Client: What is the starting design, and how does it sit on its target?

Consultant: It is a nanobody against HslO, an Hsp33 family chaperone from Lactobacillales. All structures and binding changes here are computed, not measured.

Client: These are the sequences, each numbered sequentially along its chain.

Target: ILEKMPVQFKCDCSKEKFATALIAVGIDELNAMIDEDQGAEAVCQFCNNKYHYSEEELIELRDEAIRNTKQK

Nanobody: DVQLQASGGGSVQAGGSLRLSCVASQNLPDFINMGWYRQVPGSQRERVALIDDLMMNYAGSVEGRFTISRDNAKNSIYLQMNNLKPEDSAVYYCRAYSDRYYWGQGTQVTVSS

A model of the two together, with the target as the first chain:
Amino acid sequence: ILEKMPVQFKCDCSKEKFATALIAVGIDELNAMIDEDQGAEAVCQFCNNKYHYSEEELIELRDEAIRNTKQK
Amino acid sequence: DVQLQASGGGSVQAGGSLRLSCVASQNLPDFINMGWYRQVPGSQRERVALIDDLMMNYAGSVEGRFTISRDNAKNSIYLQMNNLKPEDSAVYYCRAYSDRYYWGQGTQVTVSS
């Protein structure tokens, strides 16, 4: 059996999963990413793949986080 | 009550390296996320890096130079700071988030040109 490195398994990370994780970070942090960097990069802890989010994409995620709090 | 103890600050010349540590009083997976923030007097705190169970995030100004990591067995997160610049001089704060935000005491980083 040659399973010594995780690289032989494809990591199941995705831009959509990290978008959900970014929404959970919260409105204040999303606003900071928009204001400070005009974008964000999520780096997978397991495979180190990098996923870039444009300013427009972050605004959409921030707006979704806001809608989630307003449904109540 | 959650306690966060940050350490590792100091003075270095530009181009140098420092490693910050933050020890939490509880298991790290109990937090939604943790991170490092920094503040220069007269300015607002700014995000440096975040980490959770899935991903890491870095401010654009430190990307490629700083690395956040965590060690759940030691209840600790770390910030490896390489190629330091005078603009990185600030008080660095550890933060944890769960039901509310928890902040550690700051540790001073001073980078001389």

Consultant: The nanobody's CDR2 runs along a target strand, hydrogen bonding to the backbone at target Glu41, Val43 and Gln45. Binder Met55 nestles among target Phe18, Ala21, Leu22 and Ala42. Framework residues Tyr37 and Arg47 meet an acidic target helix at Glu29 and Asp37.

Client: How does the first trial, Ala59Asp + Arg95Lys, fare?

Consultant: It is predicted to bind much worse. Ala59 in CDR2 and Arg95 in CDR3 lie at the fringe of target Asp37 and Glu29, respectively, and the variant cannot be placed reliably. Asp59 may repel Asp37, but the two replacements are not separated.

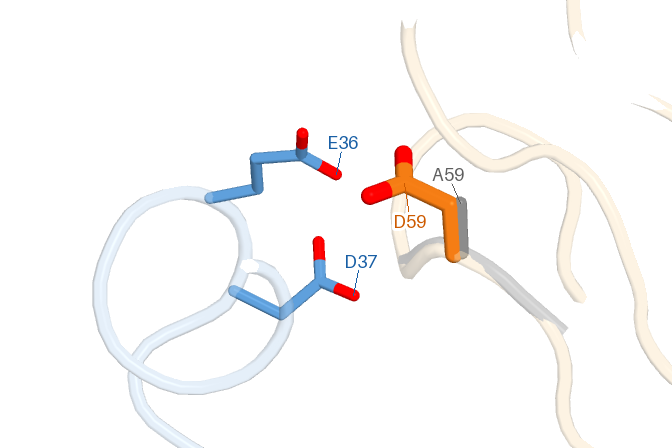
Ala59Asp, overlaid on the earlier pose near target Glu36 and Asp37, with the old side chain gray, the new one orange and target residues blue. These views use one predicted model apiece and draw its polar contacts as dashes; the text goes by what most predictions agree on, which may be fewer bonds.

Client: What about Leu54Gly in CDR2?

Consultant: It ranks higher and becomes the parent, the design that further replacements build on. Contact with target Phe18 goes, but the backbone hydrogen bond to target Gln45 stays. Binder Arg47 switches its salt bridge from Asp37 to Glu29, and binder Glu46 no longer sits near the like-charged target Glu36. Shedding bulk may let the loop settle more comfortably.

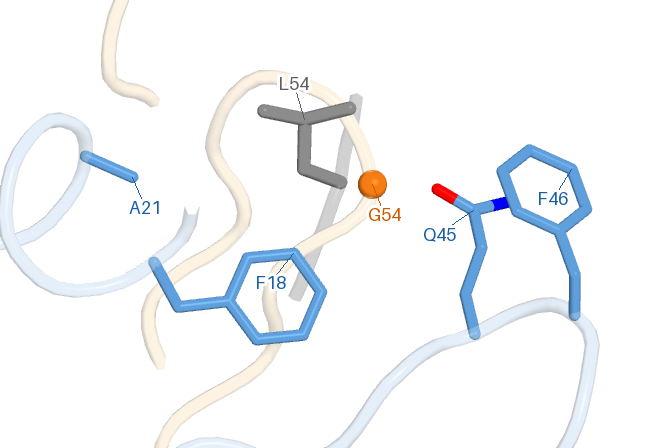
Leu54Gly with target Phe18, Ala21, Gln45 and Phe46.

Client: And Leu50Met, also in CDR2?

Consultant: That is predicted to bind worse. Methionine keeps leucine's contact with target Val25 and reaches Glu29, but binder Arg95 loses its hydrogen bond to the Val25 backbone. The longer chain may disturb its neighbors.

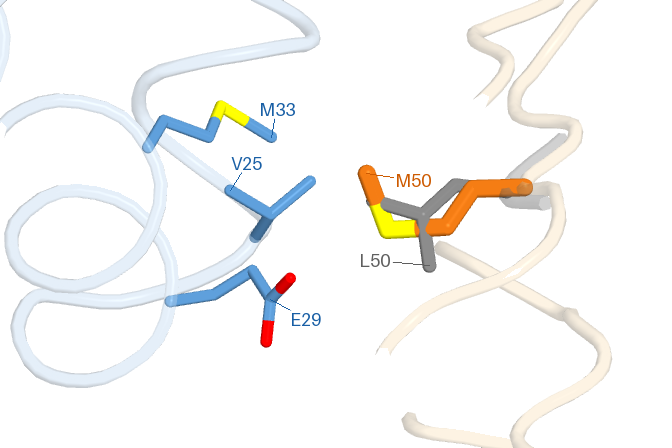
Leu50Met with target Val25, Glu29 and Met33.

Client: What does Asn33Asp do in CDR1?

Consultant: It is predicted to be severely damaging. Asparagine rests against target Val25, whereas aspartate leaves the binding mode uncertain. A negative charge probably suits neither that hydrophobic surface nor nearby target Glu29.

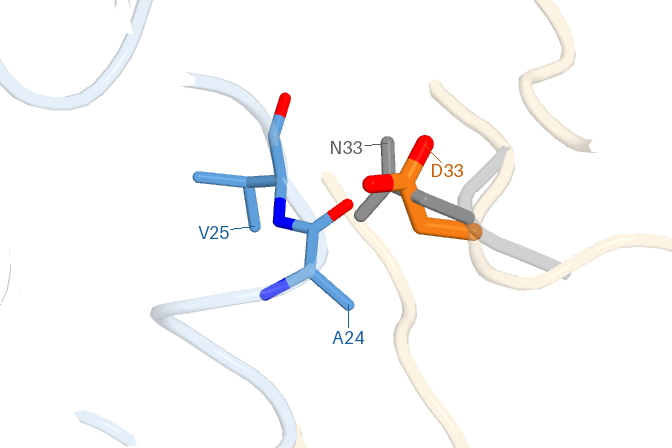
Asn33Asp, overlaid on the earlier pose near target Ala24 and Val25.

Client: How about Arg95Gly?

Consultant: It ranks lower. The parent's arginine hydrogen bonds to the backbone of target Val25, while glycine makes no lasting contact. Reaching the helix from here seems to take a long side chain.

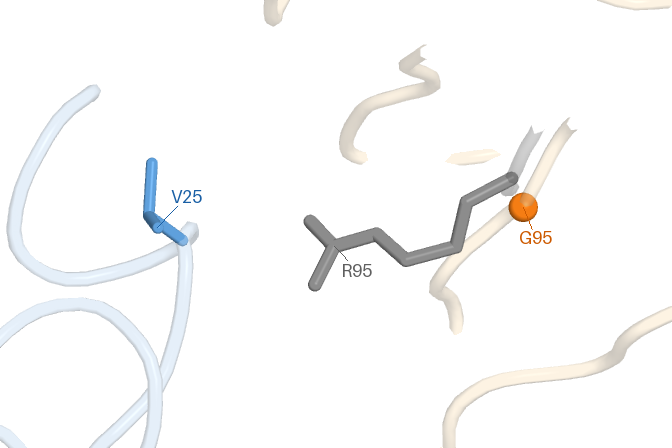
Arg95Gly with target Val25.

Client: And Asn57Ser in CDR2?

Consultant: Predicted binding is far worse. Asparagine hydrogen bonds to the backbone of target Glu41, and with serine no dependable arrangement emerges. Serine is also polar, but may be too short to make that bond.

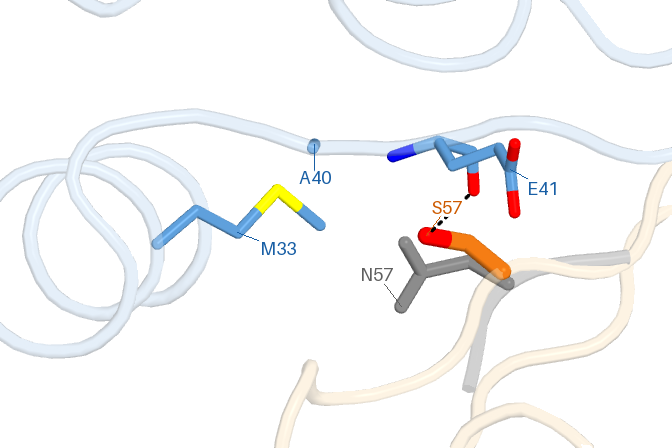
Asn57Ser with target Met33, Ala40 and Glu41.

Client: What happens with Met55Gln + Tyr101Arg?

Consultant: The pair ranks far lower, and its placement is uncertain. Met55 fills the hydrophobic pocket by target Phe18, while Tyr101 in CDR3 only grazes target Val25, Gly26 and Asp28. Burying a polar amide is the likelier problem, though neither replacement is tried alone.

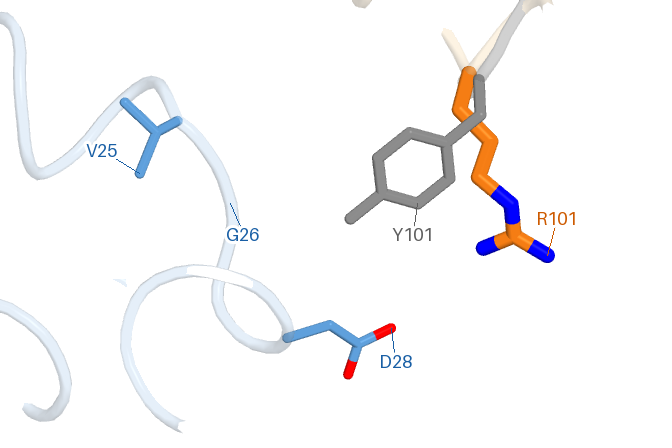
Tyr101Arg, overlaid on the earlier pose near target Val25, Gly26 and Asp28.

Client: How does Asp52Ala + Met56Leu do in CDR2?

Consultant: It is predicted to be advantageous, and both replacements enter the parent. Asp52 lies against target Ala21, whereas alanine just brushes Ala21 and Val25. Leu56 keeps methionine's contacts with target Val43 and Gln45. Binder Arg47 returns to target Asp37, which binder Gly60 also hydrogen bonds, and Arg95 forms a salt bridge with target Glu29. Removing a charge from a nonpolar patch may help, but this trial cannot divide the credit.

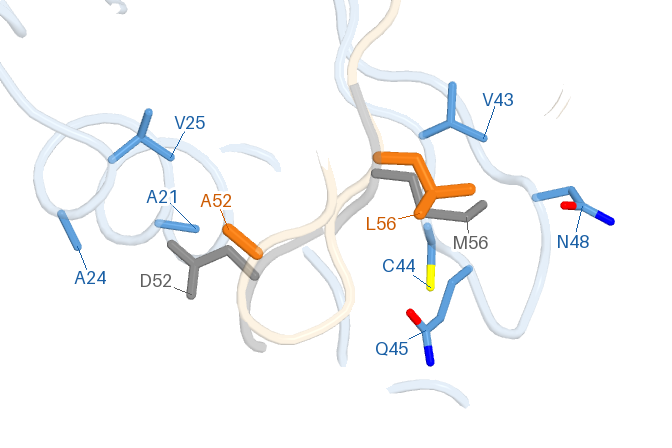
Asp52Ala + Met56Leu with target Ala21, Ala24, Val25, Val43, Cys44, Gln45 and Asn48.

Client: What about Gly54Ala?

Consultant: It is predicted to be tolerated, without gain, so glycine stays. Alanine keeps the backbone bond to target Gln45 and adds contact with Phe18 and Phe46. There appears to be room for a methyl group.

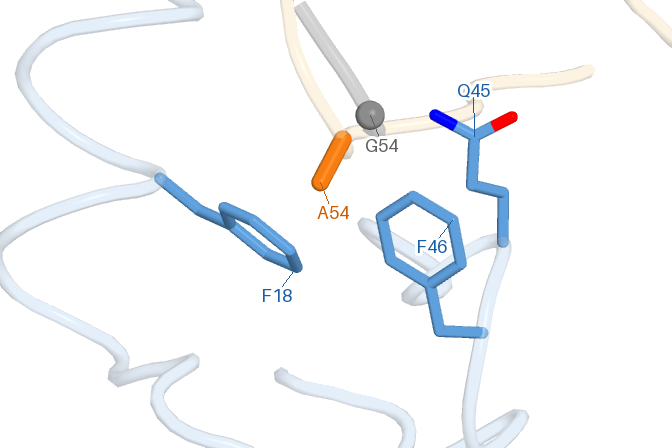
Gly54Ala with target Phe18, Gln45 and Phe46.

Client: And Leu56Tyr + Tyr101Asn?

Consultant: The ranking is about level, and the parent stands. Tyr56 loses side-chain contact with target Val43 but keeps the backbone bond, which may matter more. Asn101 gives up a faint contact with target Asp28, and binder Arg95 loses its salt bridge, at no evident net cost.

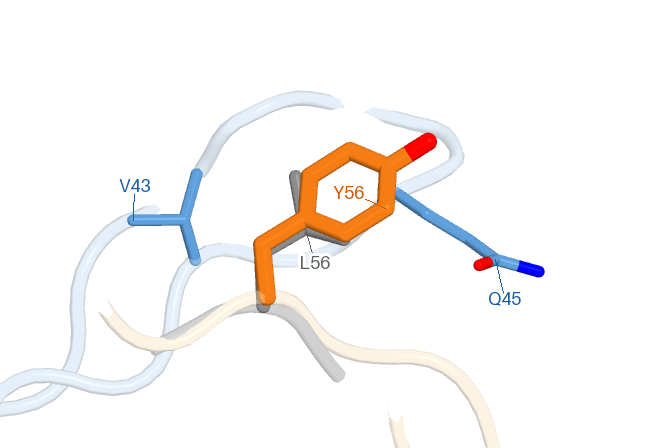
Leu56Tyr with target Val43 and Gln45.

Client: What does Leu56Met show on its own?

Consultant: It is predicted to bind about as well, with the same contacts to target Val43 and Gln45. Leucine stays, but since restoring methionine changes little, Asp52Ala probably accounts for the earlier gain.

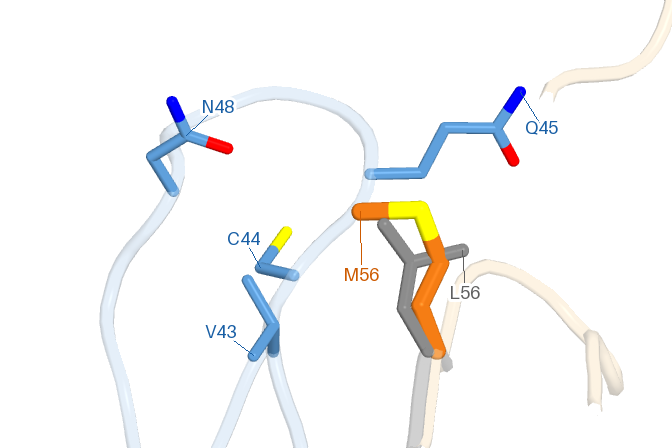
Leu56Met with target Val43, Cys44, Gln45 and Asn48.

Client: How about Asn57Gly + Arg95Tyr?

Consultant: That is predicted to be very damaging. Glycine loses the hydrogen bond to target Glu41, and tyrosine cannot form the salt bridge to Glu29. The links from binder Arg47 and Gly60 to target Asp37 also go. Both positions have already proved sensitive individually, so both may contribute.

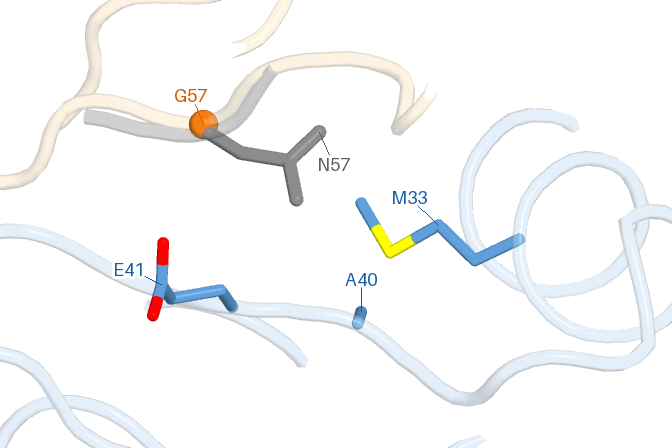
Asn57Gly with target Met33, Ala40 and Glu41.

Client: What comes of Ala52Phe?

Consultant: It ranks about the same and is not kept. The ring lies against target Ala24 and Val25, while binder Tyr37 loses packing with target Glu29, perhaps an even trade. Nonpolar side chains of quite different sizes seem to fit.

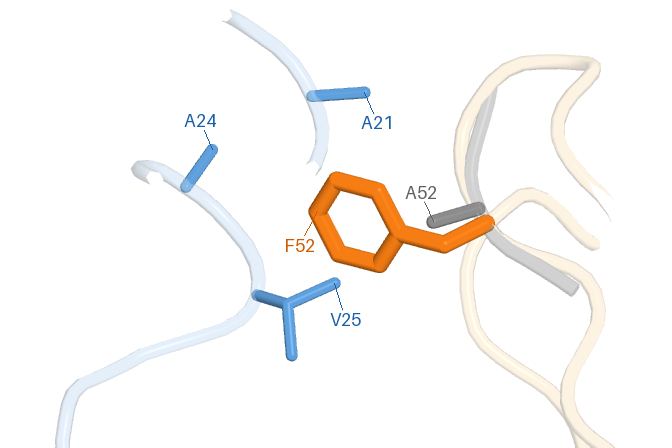
Ala52Phe with target Ala21, Ala24 and Val25.

Client: And Ile51His in CDR2?

Consultant: Predicted binding is essentially unchanged, so isoleucine stays. Histidine turns a glancing contact with target Gln45 into a hydrogen bond, which may only replace one made with water.

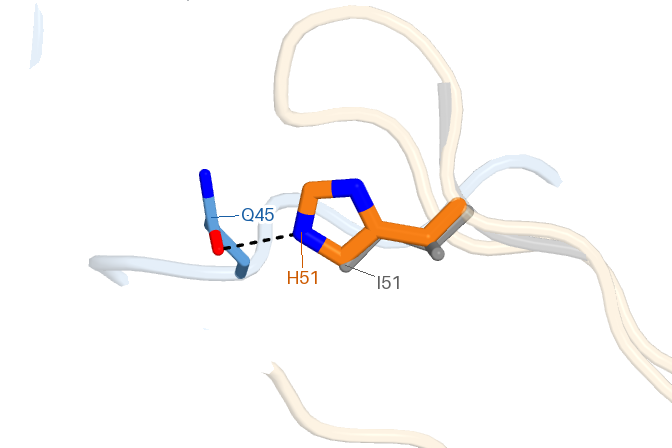
Ile51His with target Gln45.

Client: How does Asn33Val fare?

Consultant: It is predicted to be tolerated, but no better, and is not adopted. Valine sits against target Val25, which asparagine only skims in this parent. That small hydrophobic contact apparently adds little.

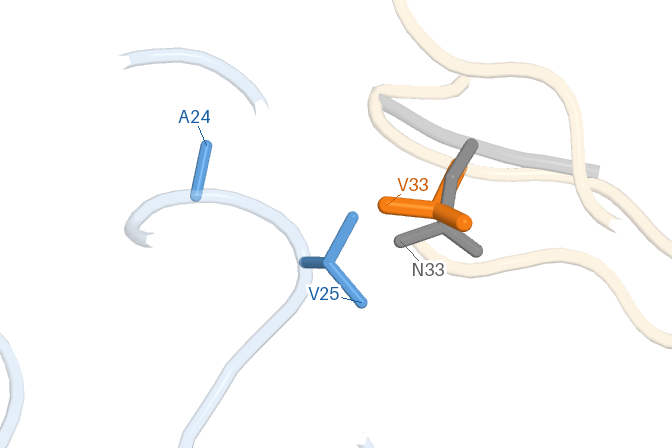
Asn33Val with target Ala24 and Val25.

Client: What about Asp53Asn in CDR2?

Consultant: It ranks alongside the parent, which is retained. Either residue is only marginally in touch with target Phe18, so the charge here seems unimportant.

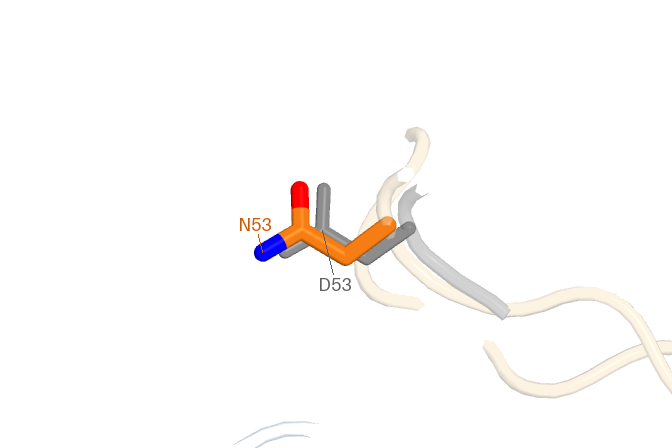
Asp53Asn, with no target residue close enough to draw.

Client: And Tyr58Asp, in the same loop?

Consultant: It is predicted to bind far worse. Tyrosine only grazes target Asp37 and aspartate makes no persistent contact, yet binder Arg47 and Gly60 both lose their hold on Asp37. The new charge may repel this acidic region, or the ring may support the binder's local shape.

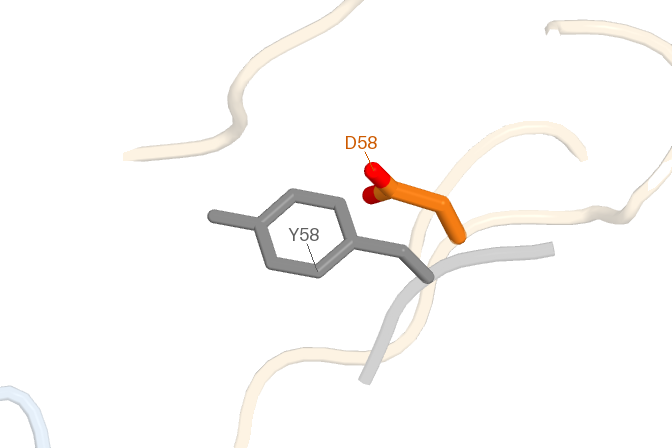
Tyr58Asp, with no target residue close enough to draw.

Client: What does Leu50Ser + Met55Ile do?

Consultant: It ranks much lower, with no trustworthy placement. In the parent, Leu50 lightly contacts target Val25, Glu29 and Met33, and Met55 occupies the pocket. Branched isoleucine may fit there poorly and serine removes hydrophobic surface, so either could be responsible.

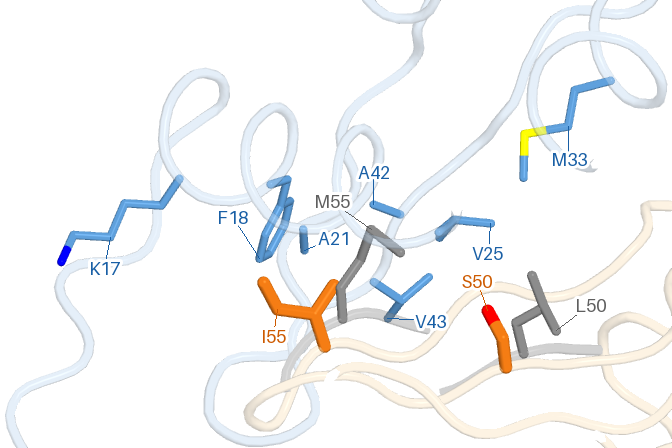
Leu50Ser + Met55Ile with target Lys17, Phe18, Ala21, Val25, Met33, Ala42 and Val43.

Client: How about Asn33Phe?

Consultant: It is predicted to bind better and is kept. Where asparagine skims target Val25, the ring rests against both Val25 and Glu29. Given valine's neutral result, a broad nonpolar surface seems to be what helps.

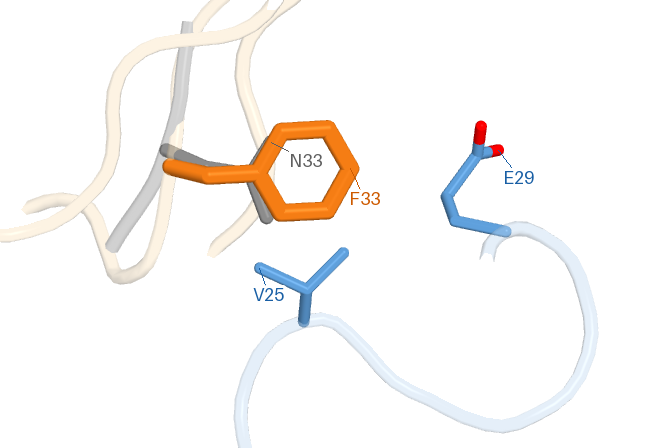
Asn33Phe with target Val25 and Glu29.

Client: Which design is best overall?

Consultant: The one carrying Asn33Phe + Asp52Ala + Leu54Gly + Met56Leu. It ranks far higher than the start, and its interface is predicted with confidence.

Final sequence: DVQLQASGGGSVQAGGSLRLSCVASQNLPDFIFMGWYRQVPGSQRERVALIADGMLNYAGSVEGRFTISRDNAKNSIYLQMNNLKPEDSAVYYCRAYSDRYYWGQGTQVTVSS

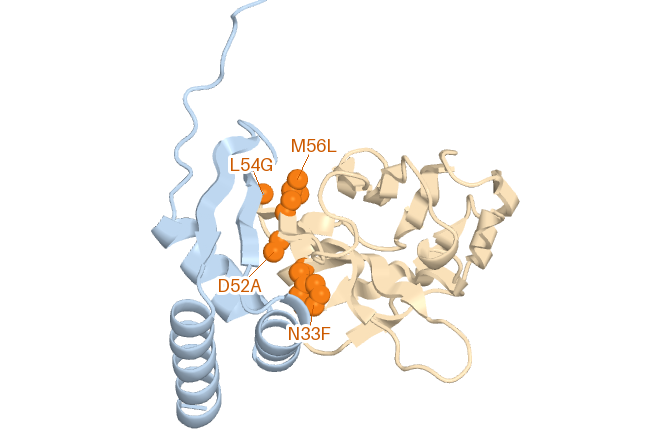
The final complex, with the target pale blue, the binder pale orange and side chains that differ from the start as orange spheres.

Client: So what does this target want from a binder?

Consultant: The predictions favor a CDR2 whose backbone pairs with target Val43 and Gln45, with a small residue at binder position 54, latitude at 56, and Asn57 bonding to the backbone of target Glu41. Met55 fills the hydrophobic pocket, although its importance is inferred only from paired replacements.

Along the target helices, they favor a nonpolar residue at binder position 52 and an aromatic ring at 33, over target Val25. Binder Tyr37 and Arg95 engage target Glu29, while Arg47 pairs with Glu36 and Asp37.

They argue against aspartate at binder positions 33, 58 and probably 52, shortening Asn57 or Arg95, and exchanging Leu50 for methionine. An added contact alone often brings no predicted gain.